Mutations at the interface of a nanobody and a PilZ domain-containing protein

The starting design is a nanobody (VHH) modelled against a PilZ domain-containing protein from Pseudomonadota. It lies across the target's strands, making contact mainly through CDR2 and CDR3. All structures and changes in binding described here are computed predictions, not laboratory measurements.

Target sequence: MPAAKVASYVRRQPRWECDVEVVVEDDCGRELMGRVANMSDGGFMAECEEKVRLGSIVEVRVPGRGRLRAEVRWVLGWRFGAMILSETPEG

Starting nanobody: QVQLQESGGGLVQPGGSLRLSCAASGSTVSTAFVGWYRQAPGKQREPVAISLTPTETDYAEPVKGRFTISRDNAQNKVYLQMNSLKPEDTAVYYCWLLQGWRDPDSWGQGTQVTVSS

Structure prediction before any mutation:
């Protein structure tokens, strides 16, 4: 496992930056470029090239890790926070 | 039970200022995500300002530089200072609180802000 990819994950407490480029699949099935900036055991903050819908379920594909299903709990501009519902590892 | 009560709305002329206040009970403002949303007639409720931590905030683009969200942790209150108000800011403003990712959202009943000459 490349150390750079492992070092990109953001851990809960403290909520520190960890830039990870991701693919966000929104509730309409669009695949959008995004970036996870802060992640904890229960949720994460991210940016996305299009606005995601408050309350929607998104799927976030994290390179080298898998897919996160998450419910959008807040949206402001191109940023959003989401509660992690489940994770499906890839590999 | 979390309860949020907004106050401070009213009628104001364009260019004026208002300060909205939100008193919270049943939760701790200092450790929560807090924010303000608004809903204009015929439109969907939209976020205006969110405070993620006491020092980390973000704003909807139309209000950046004009609105400021803040907290009073000792009194368990959230504020929205609204300056340089425009007619398009006319809406019902709602206080919002999310204690933790897995907790339900909490909302106030709303306070009307009307910007009109």
């Amino acid at each position: 496992m490349p150390a750079a990819k492992v070092a990109s994950y953001v851990r809960r407490q403290p909520r520190w930056e960890c830039d990870v480029e991701v693919v966000v699949e929104d509730d309409c099935g669009r695949e959008l470029m995004g970036r996870v900036a802060n992640m904890s055991d229960g949720g994460f903050m991210a940016e996305c090239e299009e606005k995601v819908r408050l309350g929607s379920i998104v799927e976030v594909r994290v390179p080298g890790r898998g897919r996160l299903r998450a419910e959008v709990r807040w949206v402001l501009g191109w940023r959003f926070g989401a509660m992690i519902l489940s994770e499906t590892p890839e590999g | 039970q979390v309860q949020l009560q907004e106050s401070g709305g009213g009628l104001v002329q364009p260019g004026g200022s208002l300060r909205l206040s939100c008193a919270a009970s049943g939760s701790t403002v200092s450790t929560a995500f807090v924010g303000w949303y608004r809903q204009a007639p015929g439109k969907q409720r939209e976020p205006v300002a969110i405070s993620l931590t006491p020092t980390e905030t973000d704003y909807a683009e139309p209000v950046k530089g004009r609105f400021t969200i803040s907290r009073d942790n000792a009194q368990n209150k959230v504020y929205l200072q609204m300056n340089s108000l425009k007619p398009e800011d006319t809406a019902v403003y709602y206080c919002w609180l999310l204690q933790g990712w897995r907790d339900p959202d909490s909302w106030g009943q709303g306070t009307q802000v009307t910007v009109s000459s």

Numbering runs sequentially along each chain, without an antibody scheme, and all mutations are in the binder. In CDR3, W101 rests against target G42, G43, F44, R73, G81, A82 and M83, with binder R102 alongside. Binder L98, D103 and D105 also engage target R73. Binder P47, I50, L52 and W96 cover a hydrophobic patch of target M45, W74 and L76, while binder E56 and D58 form salt bridges with target R79.

The first candidate, F33I+E56I+G100W, gives a large predicted loss. It removes the charge that pairs with target R79, trims a CDR1 ring near target W74, and replaces a CDR3 glycine near target R73 with a bulky indole. The variant cannot be placed reliably on the target, so its new contacts are unknown and no single mutation can be blamed.

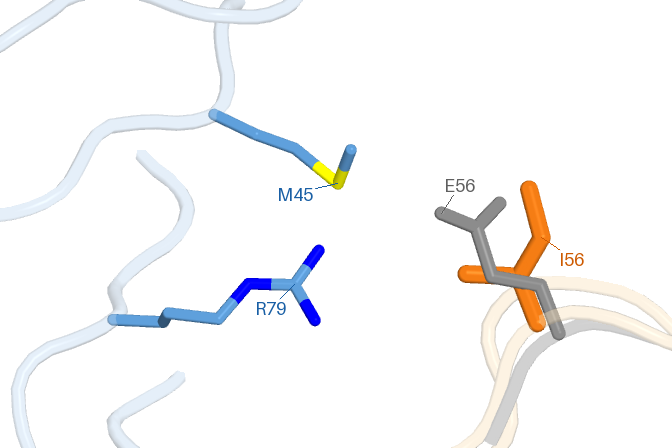
E56I overlaid on the earlier pose, with the old side chain gray, the new one orange, and target M45 and R79 blue. Here and below, any dashes link polar atoms that lie close in one sampled model; only those that persist from model to model count as bonds in the text.

R102T produces a predicted loss against the starting design. Arginine at this CDR3 position lies against target M83 and hydrogen bonds to the backbone of target I84. Threonine keeps only the M83 contact, probably because it is too short to reach that backbone. Binder I50 also loses its packing against target W74.

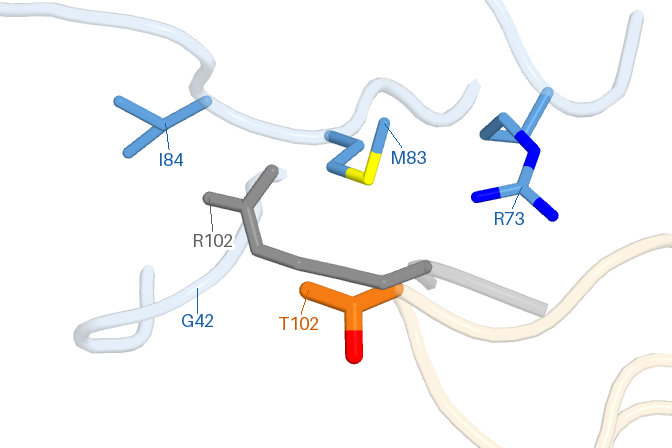
R102T with target G42, R73, M83 and I84.

With D58F, the result is a predicted gain. The CDR2 aspartate touches target L76 and pairs with target R79, whereas phenylalanine packs against target M45 and R79. Methionine and the flat end of arginine are both good partners for a ring, which may outweigh an exposed salt bridge. Binder E56 also gains a salt bridge to target R15, and binder L52 leaves target M45. This candidate becomes the running best.

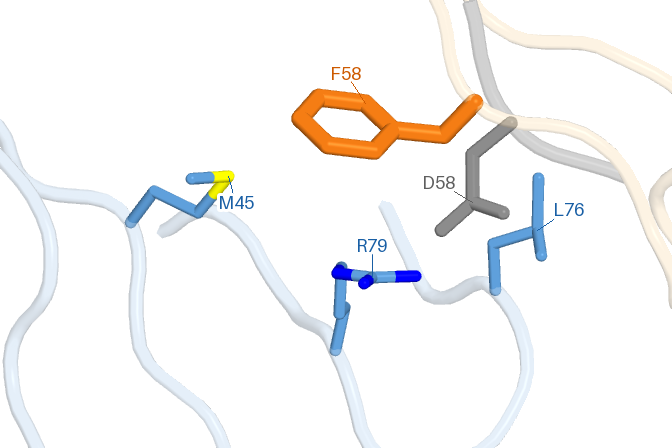
D58F with target M45, L76 and R79.

T28S leaves predicted binding essentially unchanged. Neither side chain at this CDR1 position makes a consistent contact with the target, and the mutation is not kept.

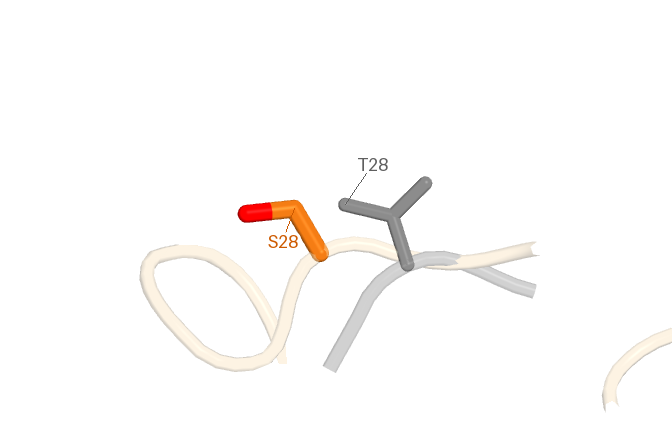
T28S, with no target residue near enough to draw.

F33T brings a predicted gain. Phenylalanine in CDR1 only grazes target R15 and W74, and threonine only grazes W74, so direct contacts explain little. The nanobody shifts, however: binder L52 moves from target W74 to N38 and M45, and binder E56 gives up its salt bridge to target R15. The smaller residue may let CDR2 settle more favorably. F33T joins D58F in the running best.

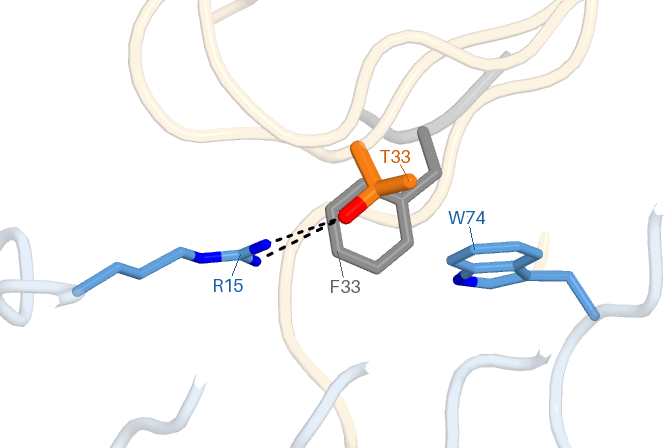
F33T beside target R15 and W74.

For Y59S+R102L+P104S, the predicted loss is large. Binder positions 59 and 104 remain in marginal contact with target L76 and R73, respectively. Leucine at 102 keeps the packing against target M83 but cannot hydrogen bond to the I84 backbone through its side chain. That echoes R102T, although removing a tyrosine and a loop-stiffening proline may also disturb the binder's own shape.

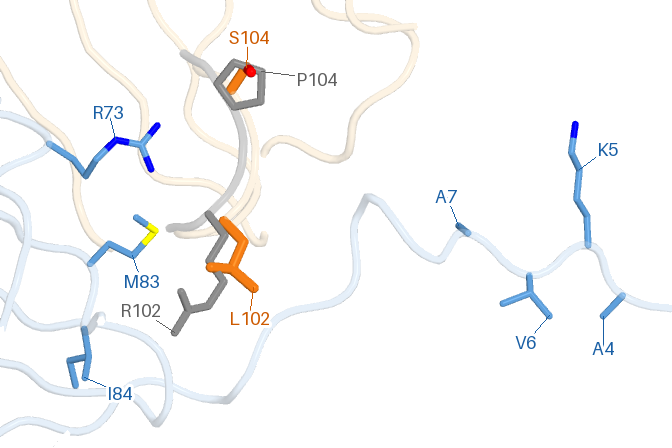
R102L and P104S with target A4 to A7, R73, M83 and I84.

L52V+E56Q+W101Y yields a predicted gain. Valine at 52 retains target N38 and M45 and adds W74. Glutamine at 56 keeps the glutamate's hydrogen bond to target N38, adds one to the A37 backbone, and packs against E17 and M45. A neutral amide that can donate hydrogen bonds plausibly suits the neighborhood of acidic E17 better than a carboxylate does.

Tyrosine at 101 keeps most of the tryptophan's packing, leaving target G42 and exchanging a hydrogen bond to target S40 for one to W74. New hydrogen bonds also link binder T55 to target E17 and the backbone of binder Q99 to target R15. The contributions cannot be separated, and all three mutations pass into the running best.

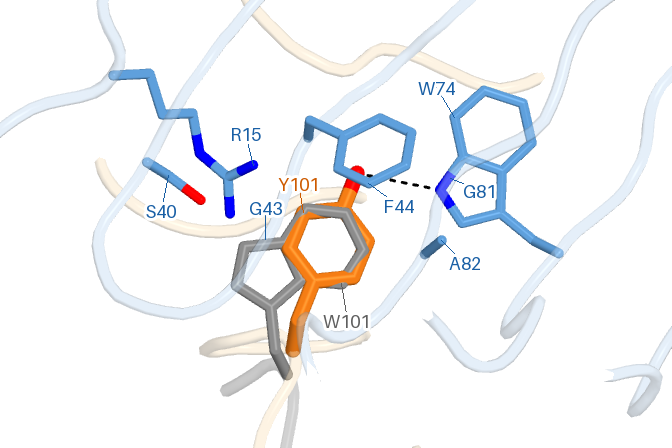
W101Y among target R15, S40, G43, F44, W74, G81 and A82.

T31S makes no appreciable difference to the prediction and is set aside. A backbone hydrogen bond from this CDR1 position to target R15 gives way to glancing contact with R12 and R15. Binder R102 gains target G42 while binder Q56 loses target M45, so the changes may be minor or may offset one another.

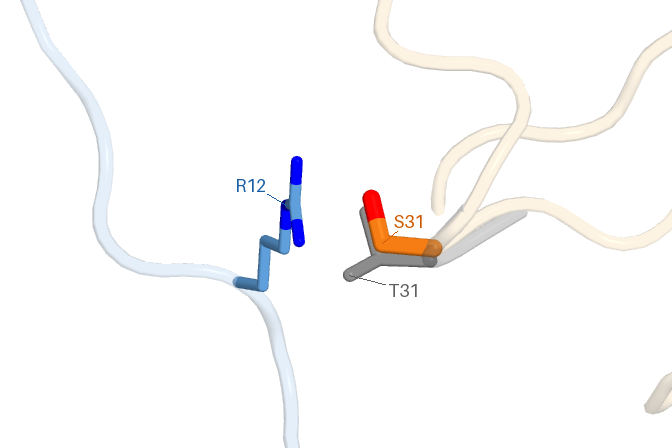
T31S near target R12.

A large predicted loss follows Y101I. Isoleucine keeps the backbone hydrogen bond to target R73 and touches G42, R73, A82 and M83, but loses the packing against G43, F44 and G81 and the hydrogen bond to W74. Binder Q99 also loses its bond to target R15, and the CDR2 contacts rearrange. Glycines leave the target's backbone exposed, and a flat ring probably covers that surface better than a short, branched side chain. Tyrosine stays.

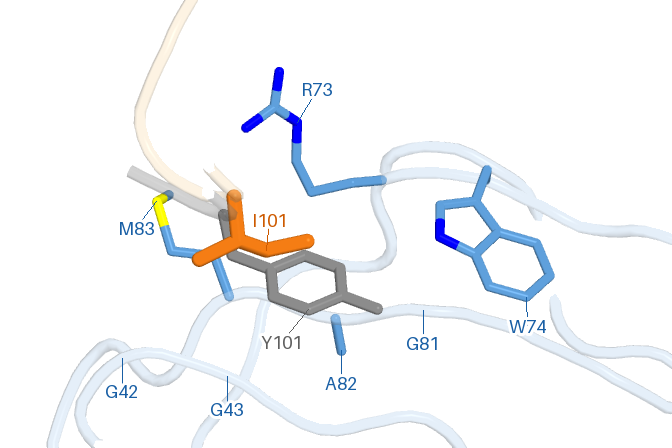
Y101I with target G42, G43, R73, W74, G81, A82 and M83.

T33V is predicted to be about neutral. In the running best, T33 hydrogen bonds to target R15, whereas the similarly shaped valine only brushes target R15 and W74. Compact size therefore seems to matter more here than the hydroxyl. Threonine is retained.

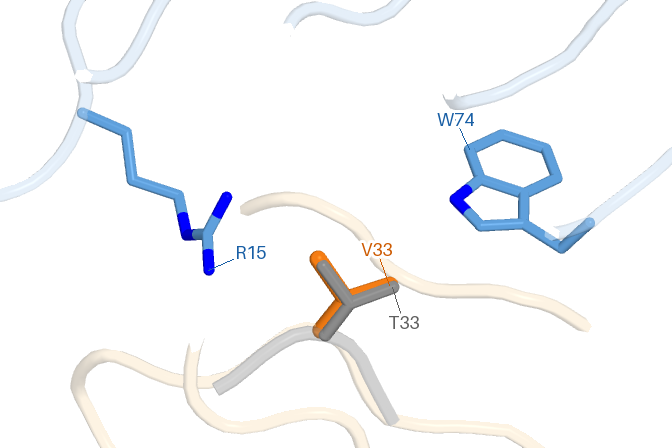
T33V beside target R15 and W74.

The candidate V52F+L98N+Q99R shows a large predicted loss. In the running best, V52 fits against target N38, M45 and W74, L98 lies along target R73, and the Q99 backbone bonds to target R15. No dependable binding arrangement emerges for the variant. Crowding at 52, lost hydrophobic contact at 98 and charge repulsion at 99 are all possible causes, but none is tested alone.

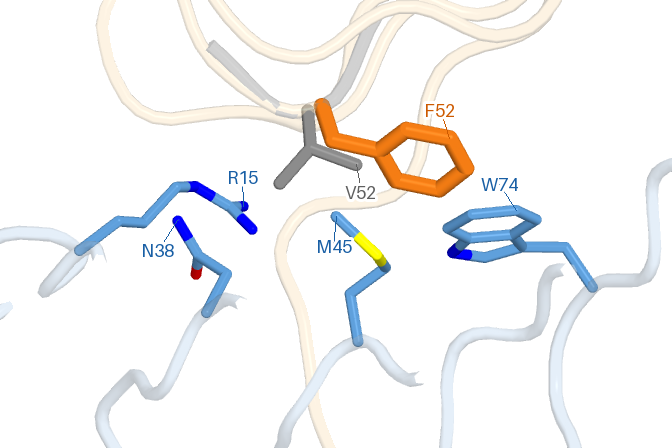
V52F overlaid on the earlier pose, with target R15, N38, M45 and W74.

T53N brings neither a predicted gain nor a loss, and is not adopted. Threonine at this CDR2 position skims target R15, E17 and N38, and asparagine skims the latter two, consistent with a peripheral role.

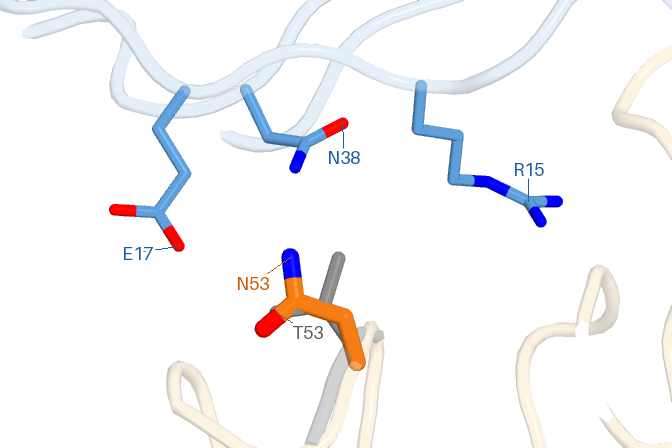
T53N near target R15, E17 and N38.

T55S+Y101W+D103A results in a large predicted loss. Serine at 55 drops the hydrogen bond to target E17, and neighboring Q56 loses its contacts with target E17 and A37. Tryptophan at 101 packs broadly but bonds to target S40 in place of W74. Alanine at 103 preserves the backbone bond to target R73, and binder D105 regains its salt bridge there. The loosening of CDR2 may outweigh the added CDR3 contacts, though the responsible mutation is unclear.

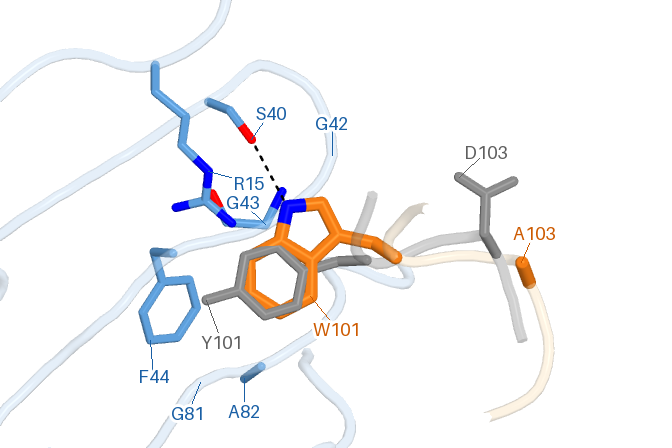
Y101W and D103A with target R15, S40, G42, G43, F44, G81 and A82.

After F58Y, predicted binding is about level with the running best. Both rings pack against target M45 and R79, suggesting that the ring does the work and the hydroxyl is merely tolerated. Phenylalanine is kept.

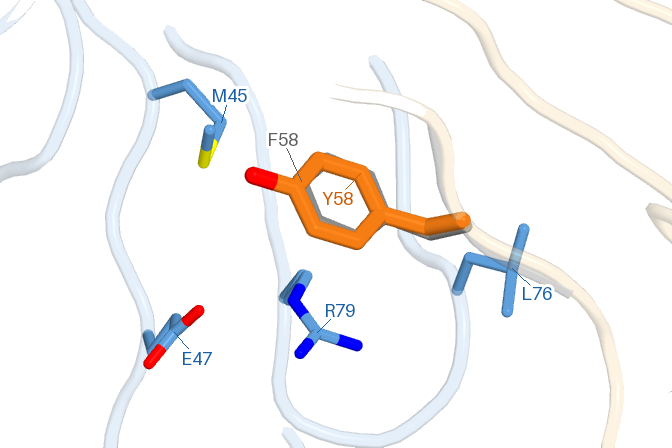
F58Y with target M45, E47, L76 and R79.

T33S+T53R+D105S incurs a large predicted loss. Serine at 33 loses the hydrogen bond to target R15, arginine at 53 only brushes target N38, and position 105 stays marginal to target R73. Binder V52 loses target N38, and binder T55 and Q56 lose target E17. A long, positive side chain near target R15 could displace CDR2, but the serines may contribute too.

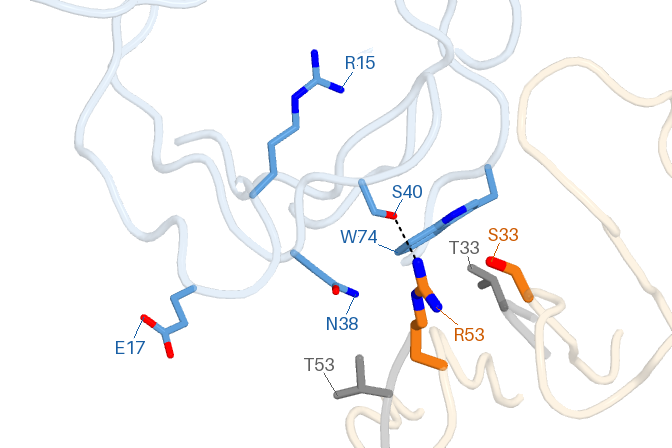
T53R and T33S with target R15, E17, N38, S40 and W74.

Combining T33F+F58Y+Y101W gives a large predicted loss. Phenylalanine at 33 replaces the hydrogen bond to target R15 with packing against R15 and W74, tyrosine at 58 keeps the existing contacts, and tryptophan at 101 again bonds to target S40 instead of W74. In CDR2, V52, T55 and Q56 lose contacts with target N38, E17 and A37, respectively. Since F58Y alone is neutral, the bulkier residues at 33 and 101 are the likelier causes.

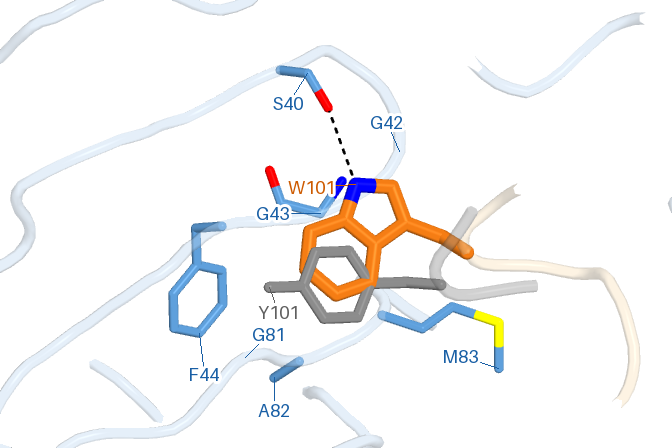
Y101W among target S40, G42, G43, F44, G81, A82 and M83.

T33Y leads to a predicted loss. Tyrosine keeps a hydrogen bond to target R15, packs against it and also bonds to target S40, while binder Y101 and D105 gain polar contacts with target F44 and R73. Yet binder V52 loses target N38 and binder Q56 loses target M45. As F33T suggests, a ring at 33 appears to interfere with the seating of CDR2.

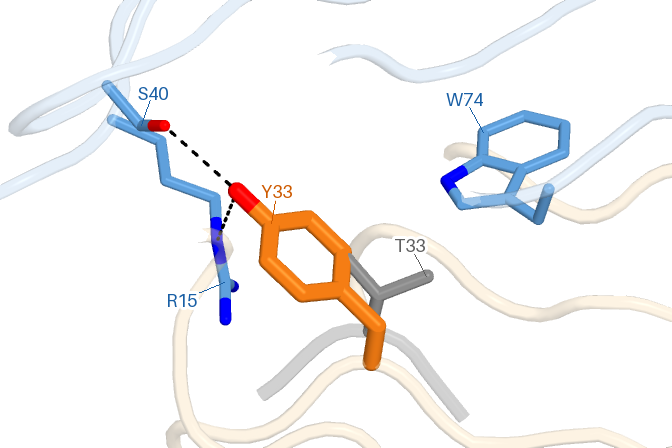
T33Y beside target R15, S40 and W74.

The best design overall is F33T+L52V+E56Q+D58F+W101Y, which shows a large predicted gain over the start and has a confidently modelled interface.

Final nanobody: QVQLQESGGGLVQPGGSLRLSCAASGSTVSTATVGWYRQAPGKQREPVAISVTPTQTFYAEPVKGRFTISRDNAQNKVYLQMNSLKPEDTAVYYCWLLQGYRDPDSWGQGTQVTVSS

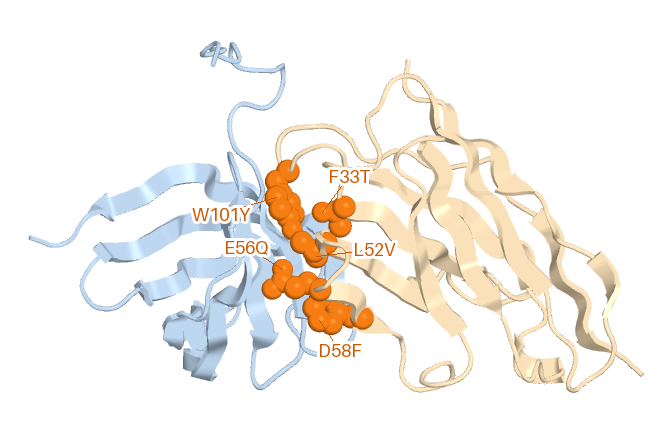
The final complex, with the target pale blue, the binder pale orange and the side chains that differ from the start as orange spheres.

Against this target, the predictions favor an aromatic residue at binder position 101, covering the surface around target G43, F44 and G81 to M83. The best design uses tyrosine, although it is never compared with tryptophan in isolation. Next to it, they favor arginine at 102, which reaches the backbone of target I84. Binder L98 and the D103 backbone hold target R73, and binder P47, I50 and W96 cover target W74 and L76, though none of these is varied alone.

In CDR2, the predictions favor phenylalanine or tyrosine at 58 against target M45 and R79. The favored combination also has a compact hydrophobic residue at 52 and neutral hydrogen-bonding residues at 55 and 56, facing target E17, A37 and N38. In CDR1, position 33 does best with threonine or valine. The changes to avoid are a ring at 33, a branched aliphatic residue at 101 and a shorter side chain at 102, along with any that add contacts elsewhere while loosening the hold of CDR2 on target E17 and N38.